A tyrosine in one of the target's helices, with an arginine on either side, marks the site examined here. The target is a HIT family protein from Curtobacterium, possibly one domain of it, and the binder is a nanobody of 119 residues. All structures and outcomes described here are computed, not measured.

Target sequence: MPTDCVFDDVPRASRLVEDGLVVALLDVNPVSPGHSLVVPKRHVVSWFEATADEVAAMTRLVRALKLVLDDRYRPDGYNVGFNDGSAAGQTVFHAHLHVIPRYGGDVPDPAGGIRHTVPGRGYYSPGTRPSHP

Starting nanobody: QVQLQESGGGLVQSGGSLRLSCAASRNKNIPIEMGWYRQAPGNQRELVASIDVGGRTKYVDSVKGRFTISRDIAENTVYLQMNSLNPEDTAVYYCKGEYEVGFRFTDYWGKGTQVTVSS

Numbering runs sequentially along each chain, without an antibody scheme. That tyrosine is target Y73, flanked by R72 and R74. In the starting model the nanobody meets this region and nearby loops with all three CDRs and one framework residue. Each trial alters the incumbent, the best design up to that point, and is compared with it. Changes always refer to the nanobody.

## Trial 1: T106E

T106, in CDR3, has no lasting contact with the target. With glutamate there, the design is predicted to bind more weakly, and the change is dropped. The variant cannot be placed reliably on the target, so contacts offer no explanation.

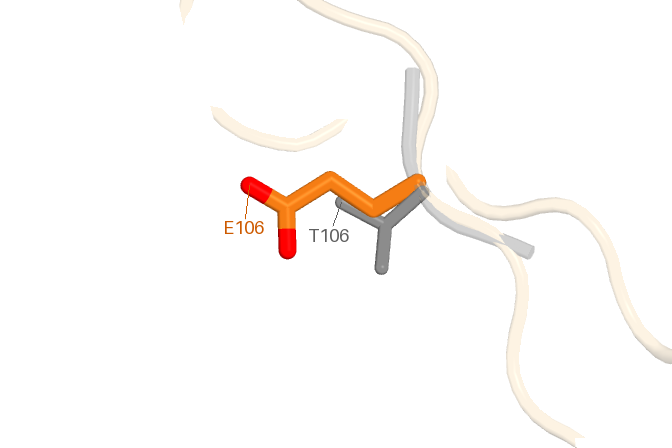
T106E, with no target residue near enough to draw; close-ups show the old side chain in gray, the new one in orange and target residues in blue. Here and below, any dashes link polar atoms that lie close in one sampled model; the description keeps to bonds found in a majority of the models.

## Trial 2: F103I

F103, also in CDR3, rests against target S14. Replacing it with isoleucine puts the design far behind in the prediction, and the starting sequence stays. No dependable pose emerges. Perhaps this version of the loop needs the broad aromatic ring to settle against the target.

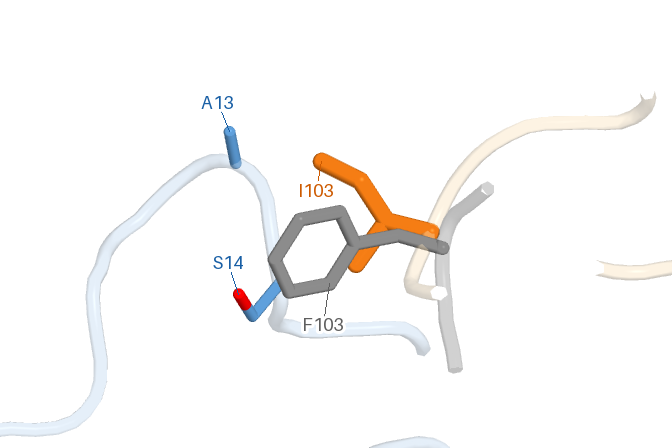
F103I with target A13 and S14.

## Trial 3: E100Q

E100, in CDR3, forms a salt bridge with target R72, and both hydrogen-bonds to and lies against target Y73. Glutamine keeps its shape but removes the charge. The variant is predicted to bind more tightly and becomes the incumbent.

Q100 has different partners, hydrogen-bonding to the backbone of target D27 and leaning on target P30. Binder F103 gains target V28 and binder F105 gains target L26, while binder I32 leaves target P33. Unlike a charged carboxylate, an amide can donate a hydrogen bond, which probably lets CDR3 settle beside this largely nonpolar stretch.

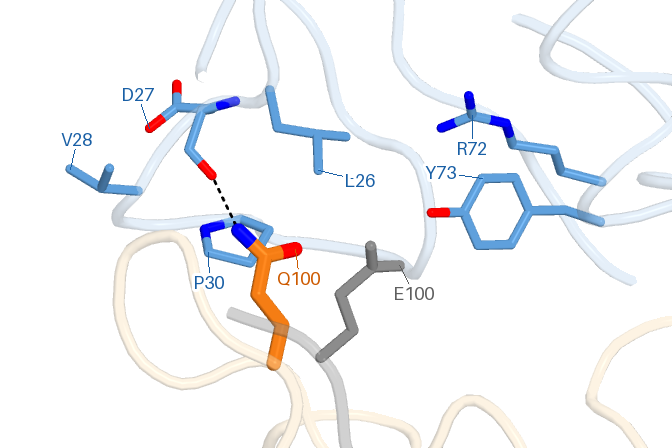
E100Q with target L26, D27, V28, P30, R72 and Y73.

## Trial 4: F105L

In the incumbent, F105 of CDR3 lies against target L26. The leucine version comes out behind in the prediction and is set aside. L105 keeps no regular contact with the target, suggesting that the smaller side chain cannot span the gap.

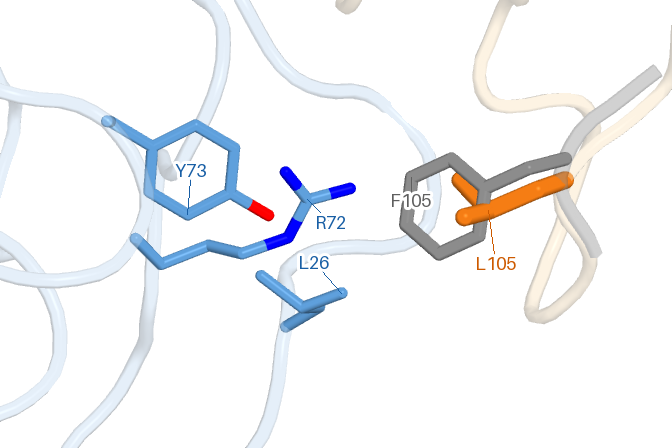
F105L with target L26, R72 and Y73.

## Trial 5: Q100L/F105L

Two leucines replace Q100, which engages the target's D27 backbone and P30, and F105, which touches target L26. Predicted binding is far worse, with no reliable pose, and neither change is kept. F105L alone costs less, so losing the glutamine's hydrogen bond plausibly adds to the damage, although Q100L is not tested separately.

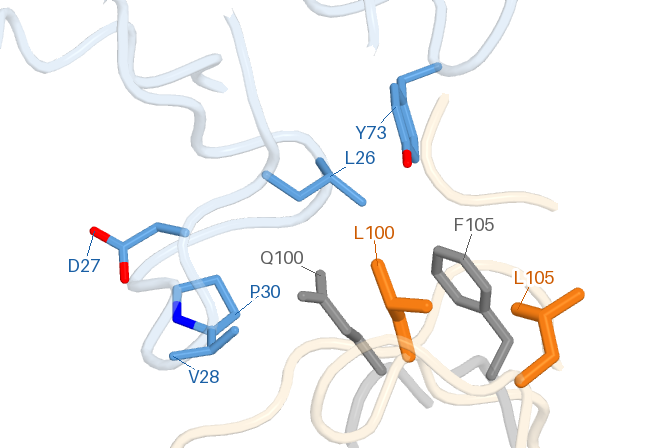
Q100L/F105L, overlaid on the incumbent's pose, with target L26, D27, V28, P30 and Y73.

## Trial 6: R56S

R56, in CDR2, hydrogen-bonds to the backbone of target R72 and lies along target R74, putting like charges close together. Serine leaves the prediction about level, so the incumbent stands.

S56 only grazes target R74, which now forms a salt bridge with binder D52. Binder F103 adds target L25, but the backbone hydrogen bond between binder G54 and target Y73 disappears. Relief from charge repulsion may be offset by the lost contacts.

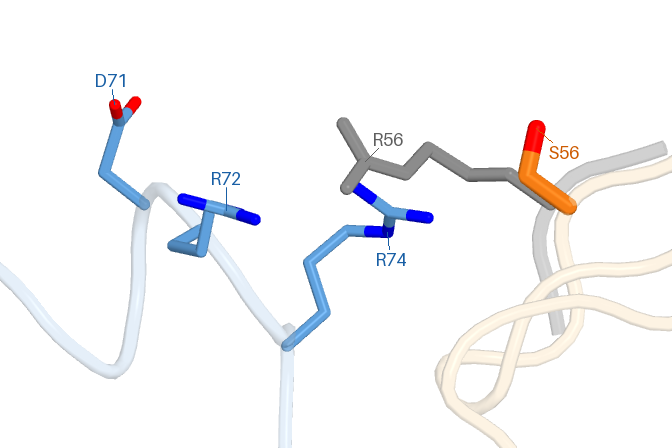
R56S with target D71, R72 and R74.

## Trial 7: G54K

G54, in CDR2, makes a backbone-to-backbone hydrogen bond with target Y73. The lysine variant is predicted to bind far more weakly and is discarded. It has no trustworthy pose. Where backbones approach so closely, a long side chain may not fit, and its positive charge would be near target R74.

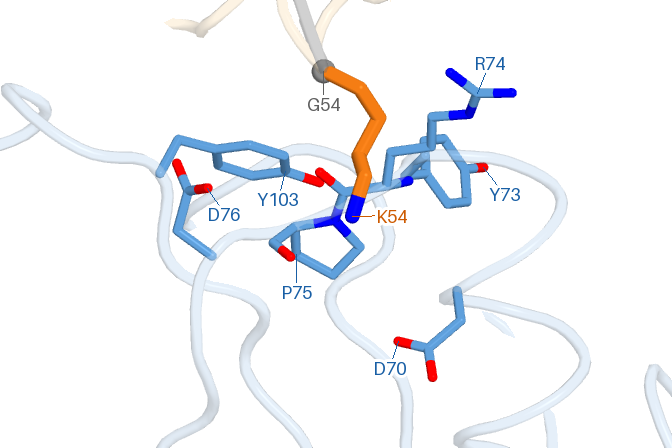
G54K, overlaid on the incumbent's pose, with target D70, Y73, R74, P75, D76 and Y103.

## Trial 8: V53M

V53, in CDR2, nestles among target P33, Y73 and Y103. With methionine, the design falls far behind in the prediction, and valine stays. The model finds no convincing placement. A likely reading is that these rings leave room for a compact, branched side chain but not a longer one, however hydrophobic.

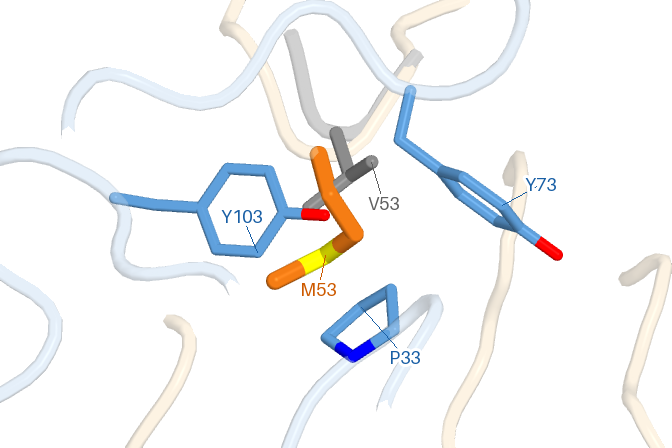
V53M with target P33, Y73 and Y103.

## Trial 9: F105I

Isoleucine now replaces the F105 ring that meets target L26. This design is predicted to bind worse, and the incumbent remains. Like leucine, I105 fails to hold any target contact. Together the two results suggest that this position needs the reach or flat face of phenylalanine.

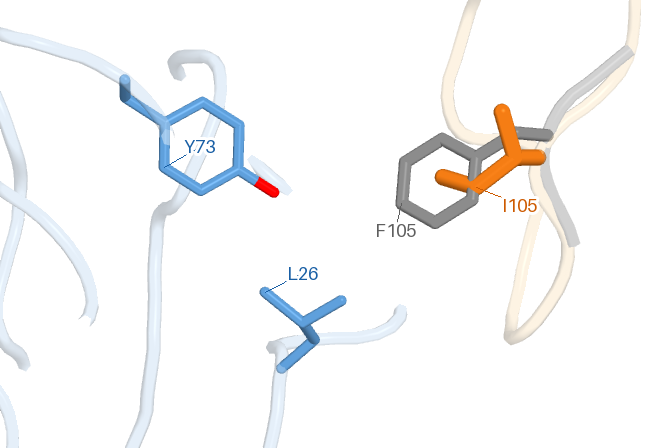
F105I with target L26 and Y73.

## Trial 10: I30V/R56Q

I30, in CDR1, touches target P33, while R56 contacts target R74 and the backbone of target R72. With valine and glutamine in their places, predicted binding is essentially unchanged, and the pair is not adopted.

V30 still reaches P33. Q56 stays against R74 without the backbone hydrogen bond, and binder D52 again pairs with R74. That salt bridge has now appeared twice without a net predicted gain.

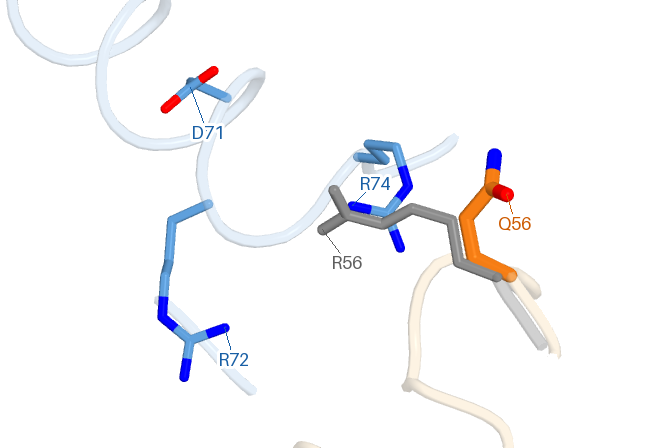
R56Q with target D71, R72 and R74.

## Trial 11: F103V

The incumbent's F103 contacts target S14 and V28. Shrinking it to valine makes little difference to the prediction, and phenylalanine is retained. V103 gives up S14 but keeps V28, so a small hydrophobic side chain seems sufficient in this arrangement.

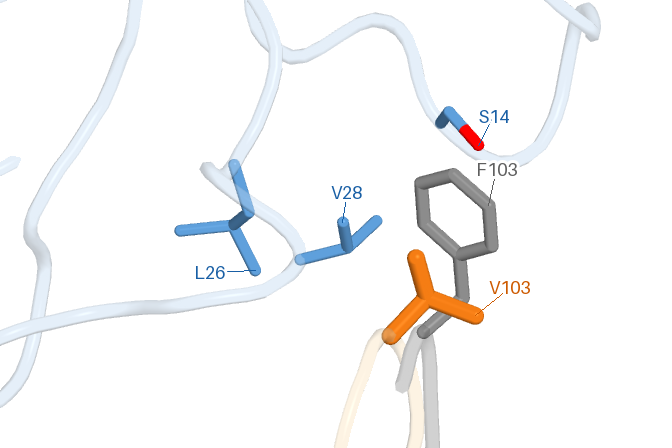
F103V with target S14, L26 and V28.

## Trial 12: F103I

Isoleucine again replaces F103, this time in the Q100 background, where the ring touches target S14 and V28. The variant comes out roughly even in the prediction and is not carried forward. I103 holds V28, and binder I32 regains target P33.

The same change was very costly in trial 2, and the backgrounds differ only by E100Q. The contacts that came with glutamine probably make CDR3 less dependent on this ring.

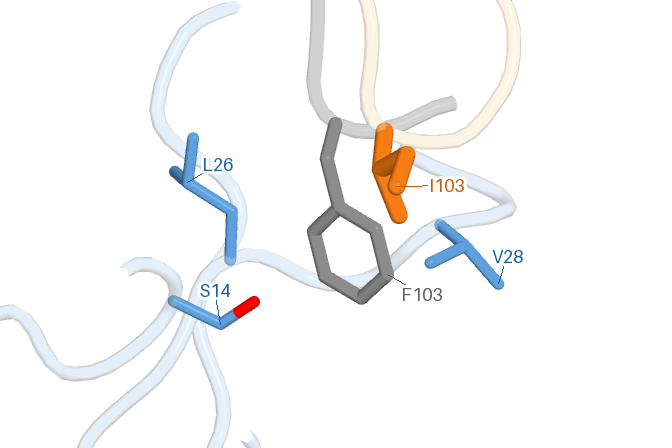
F103I with target S14, L26 and V28.

## Trial 13: I30F

An aromatic ring takes the place of I30, the CDR1 residue against target P33. The design is predicted to bind about as well as the incumbent, which stays. F30 merely brushes P33, while binder I73 picks up target Y103 and binder F103 picks up target L25. The extra bulk appears to redistribute contacts without improving the fit.

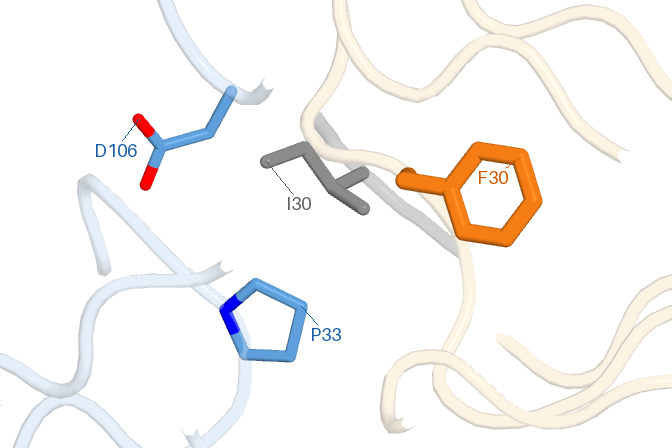
I30F with target P33 and D106.

## Trial 14: I30M

Flexible methionine is next to replace I30 beside target P33. The prediction hardly moves, and isoleucine remains. M30 reaches both P33 and target Y103, and binder I32 returns to P33, but binder R56 loses its hydrogen bond to the target R72 backbone. Position 30 seems to accommodate varied hydrophobic shapes.

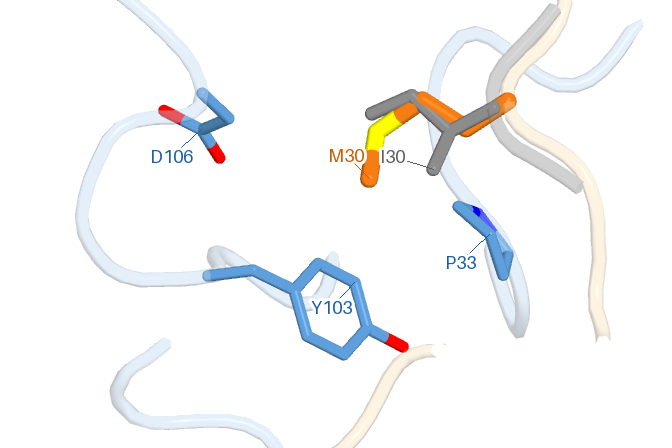
I30M with target P33, Y103 and D106.

## Trial 15: G54R

Arginine replaces G54, whose backbone bonds to that of target Y73. The variant comes out far behind in the prediction, lacks a credible pose and is dropped. This echoes the lysine result. Both residues are long and positive, so crowding, repulsion from the target's arginines and loss of glycine's backbone freedom all remain possible causes.

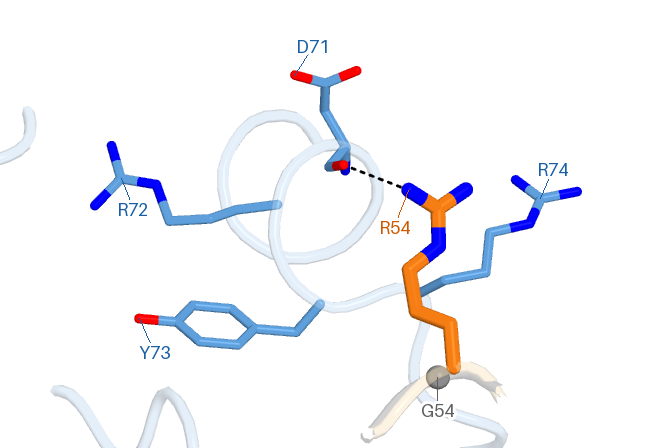
G54R with target D71, R72, Y73 and R74.

## Trial 16: D52G

D52, in CDR2, has no persistent target contact in the incumbent. With glycine, the design is predicted to bind better, making it the new incumbent, with E100Q retained.

G52 makes no regular contact either, and binder R56 loses its hydrogen bond to the target R72 backbone, so the contacts do not explain the gain. Glycine might help the loop present neighboring V53 and G54.

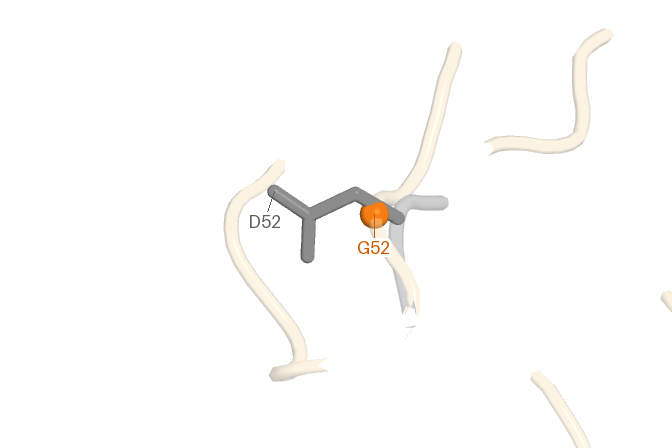
D52G, with no target residue near enough to draw.

## Trial 17: V101Y

V101 follows Q100 in CDR3 and has no settled contact with the target. Tyrosine gives far weaker predicted binding, and the change is rejected.

Y101 only skims target V28 and P30. Binder Q100 leaves the target's D27 backbone and P30 to hydrogen-bond with target Y73, and binder F105 loses target L26. The large ring apparently displaces CDR3, undoing much of what came with E100Q.

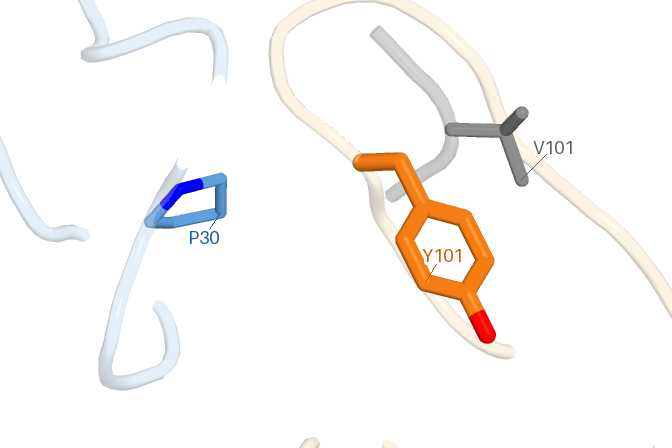
V101Y with target P30.

## Trial 18: N29G/I30L

In CDR1, N29 makes no consistent target contact, while I30 now touches target P33 and D106. With glycine and leucine, the design comes out ahead in the prediction, and both changes are kept.

G29 has no stable partner on the target, and L30 contacts only P33. No added contact accounts for the gain. A more favorable loop shape is possible, but neither change is tested alone, so neither can take the credit.

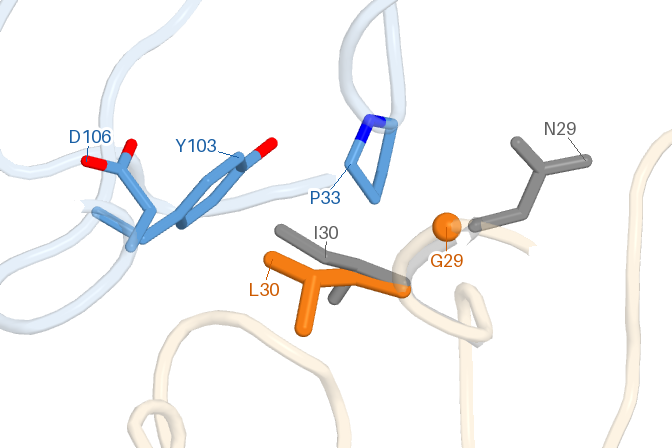
N29G/I30L with target P33, Y103 and D106.

## The resulting design

The best design overall carries N29G/I30L/D52G/E100Q. It is predicted to bind far better than the start, with moderate confidence in the modelled interface.

Final nanobody: QVQLQESGGGLVQSGGSLRLSCAASRNKGLPIEMGWYRQAPGNQRELVASIGVGGRTKYVDSVKGRFTISRDIAENTVYLQMNSLNPEDTAVYYCKGEYQVGFRFTDYWGKGTQVTVSS

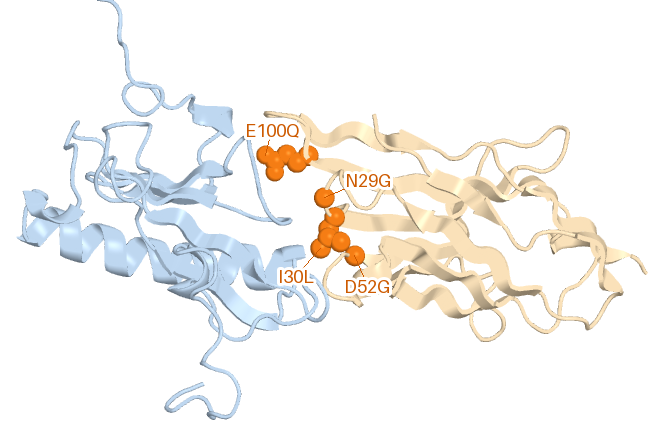
The whole final complex, with the target in pale blue, the binder in pale orange and side chains that differ from the start as orange spheres.

## What this target wants

The predictions favor a close fit around target Y73. Binder V53 supplies a compact hydrophobic side chain among target P33, Y73 and Y103, G54 pairs with the Y73 backbone, and I32 rests against Y73. In CDR3, they favor a neutral amide at position 100 for the target's D27 backbone and P30, and phenylalanine at 105 to reach target L26.

Other positions look more permissive. With Q100 present, phenylalanine, valine or isoleucine at binder 103 can cover target V28. Binder 30 accepts several hydrophobic residues against target P33, and binder 56 tolerates serine or glutamine beside target R74. Framework I73 touches target G105 and D106 but is untested. Away from direct contact, the predictions favor glycine at binder 52, and glycine at 29 together with leucine at 30.

On the binder, they argue against methionine at 53, long positive side chains at 54, leucine or isoleucine at 105, tyrosine at 101 and, in the starting background, glutamate at 106. Salt bridges to the target's arginines are tempting, but the designs the predictions favor do without them.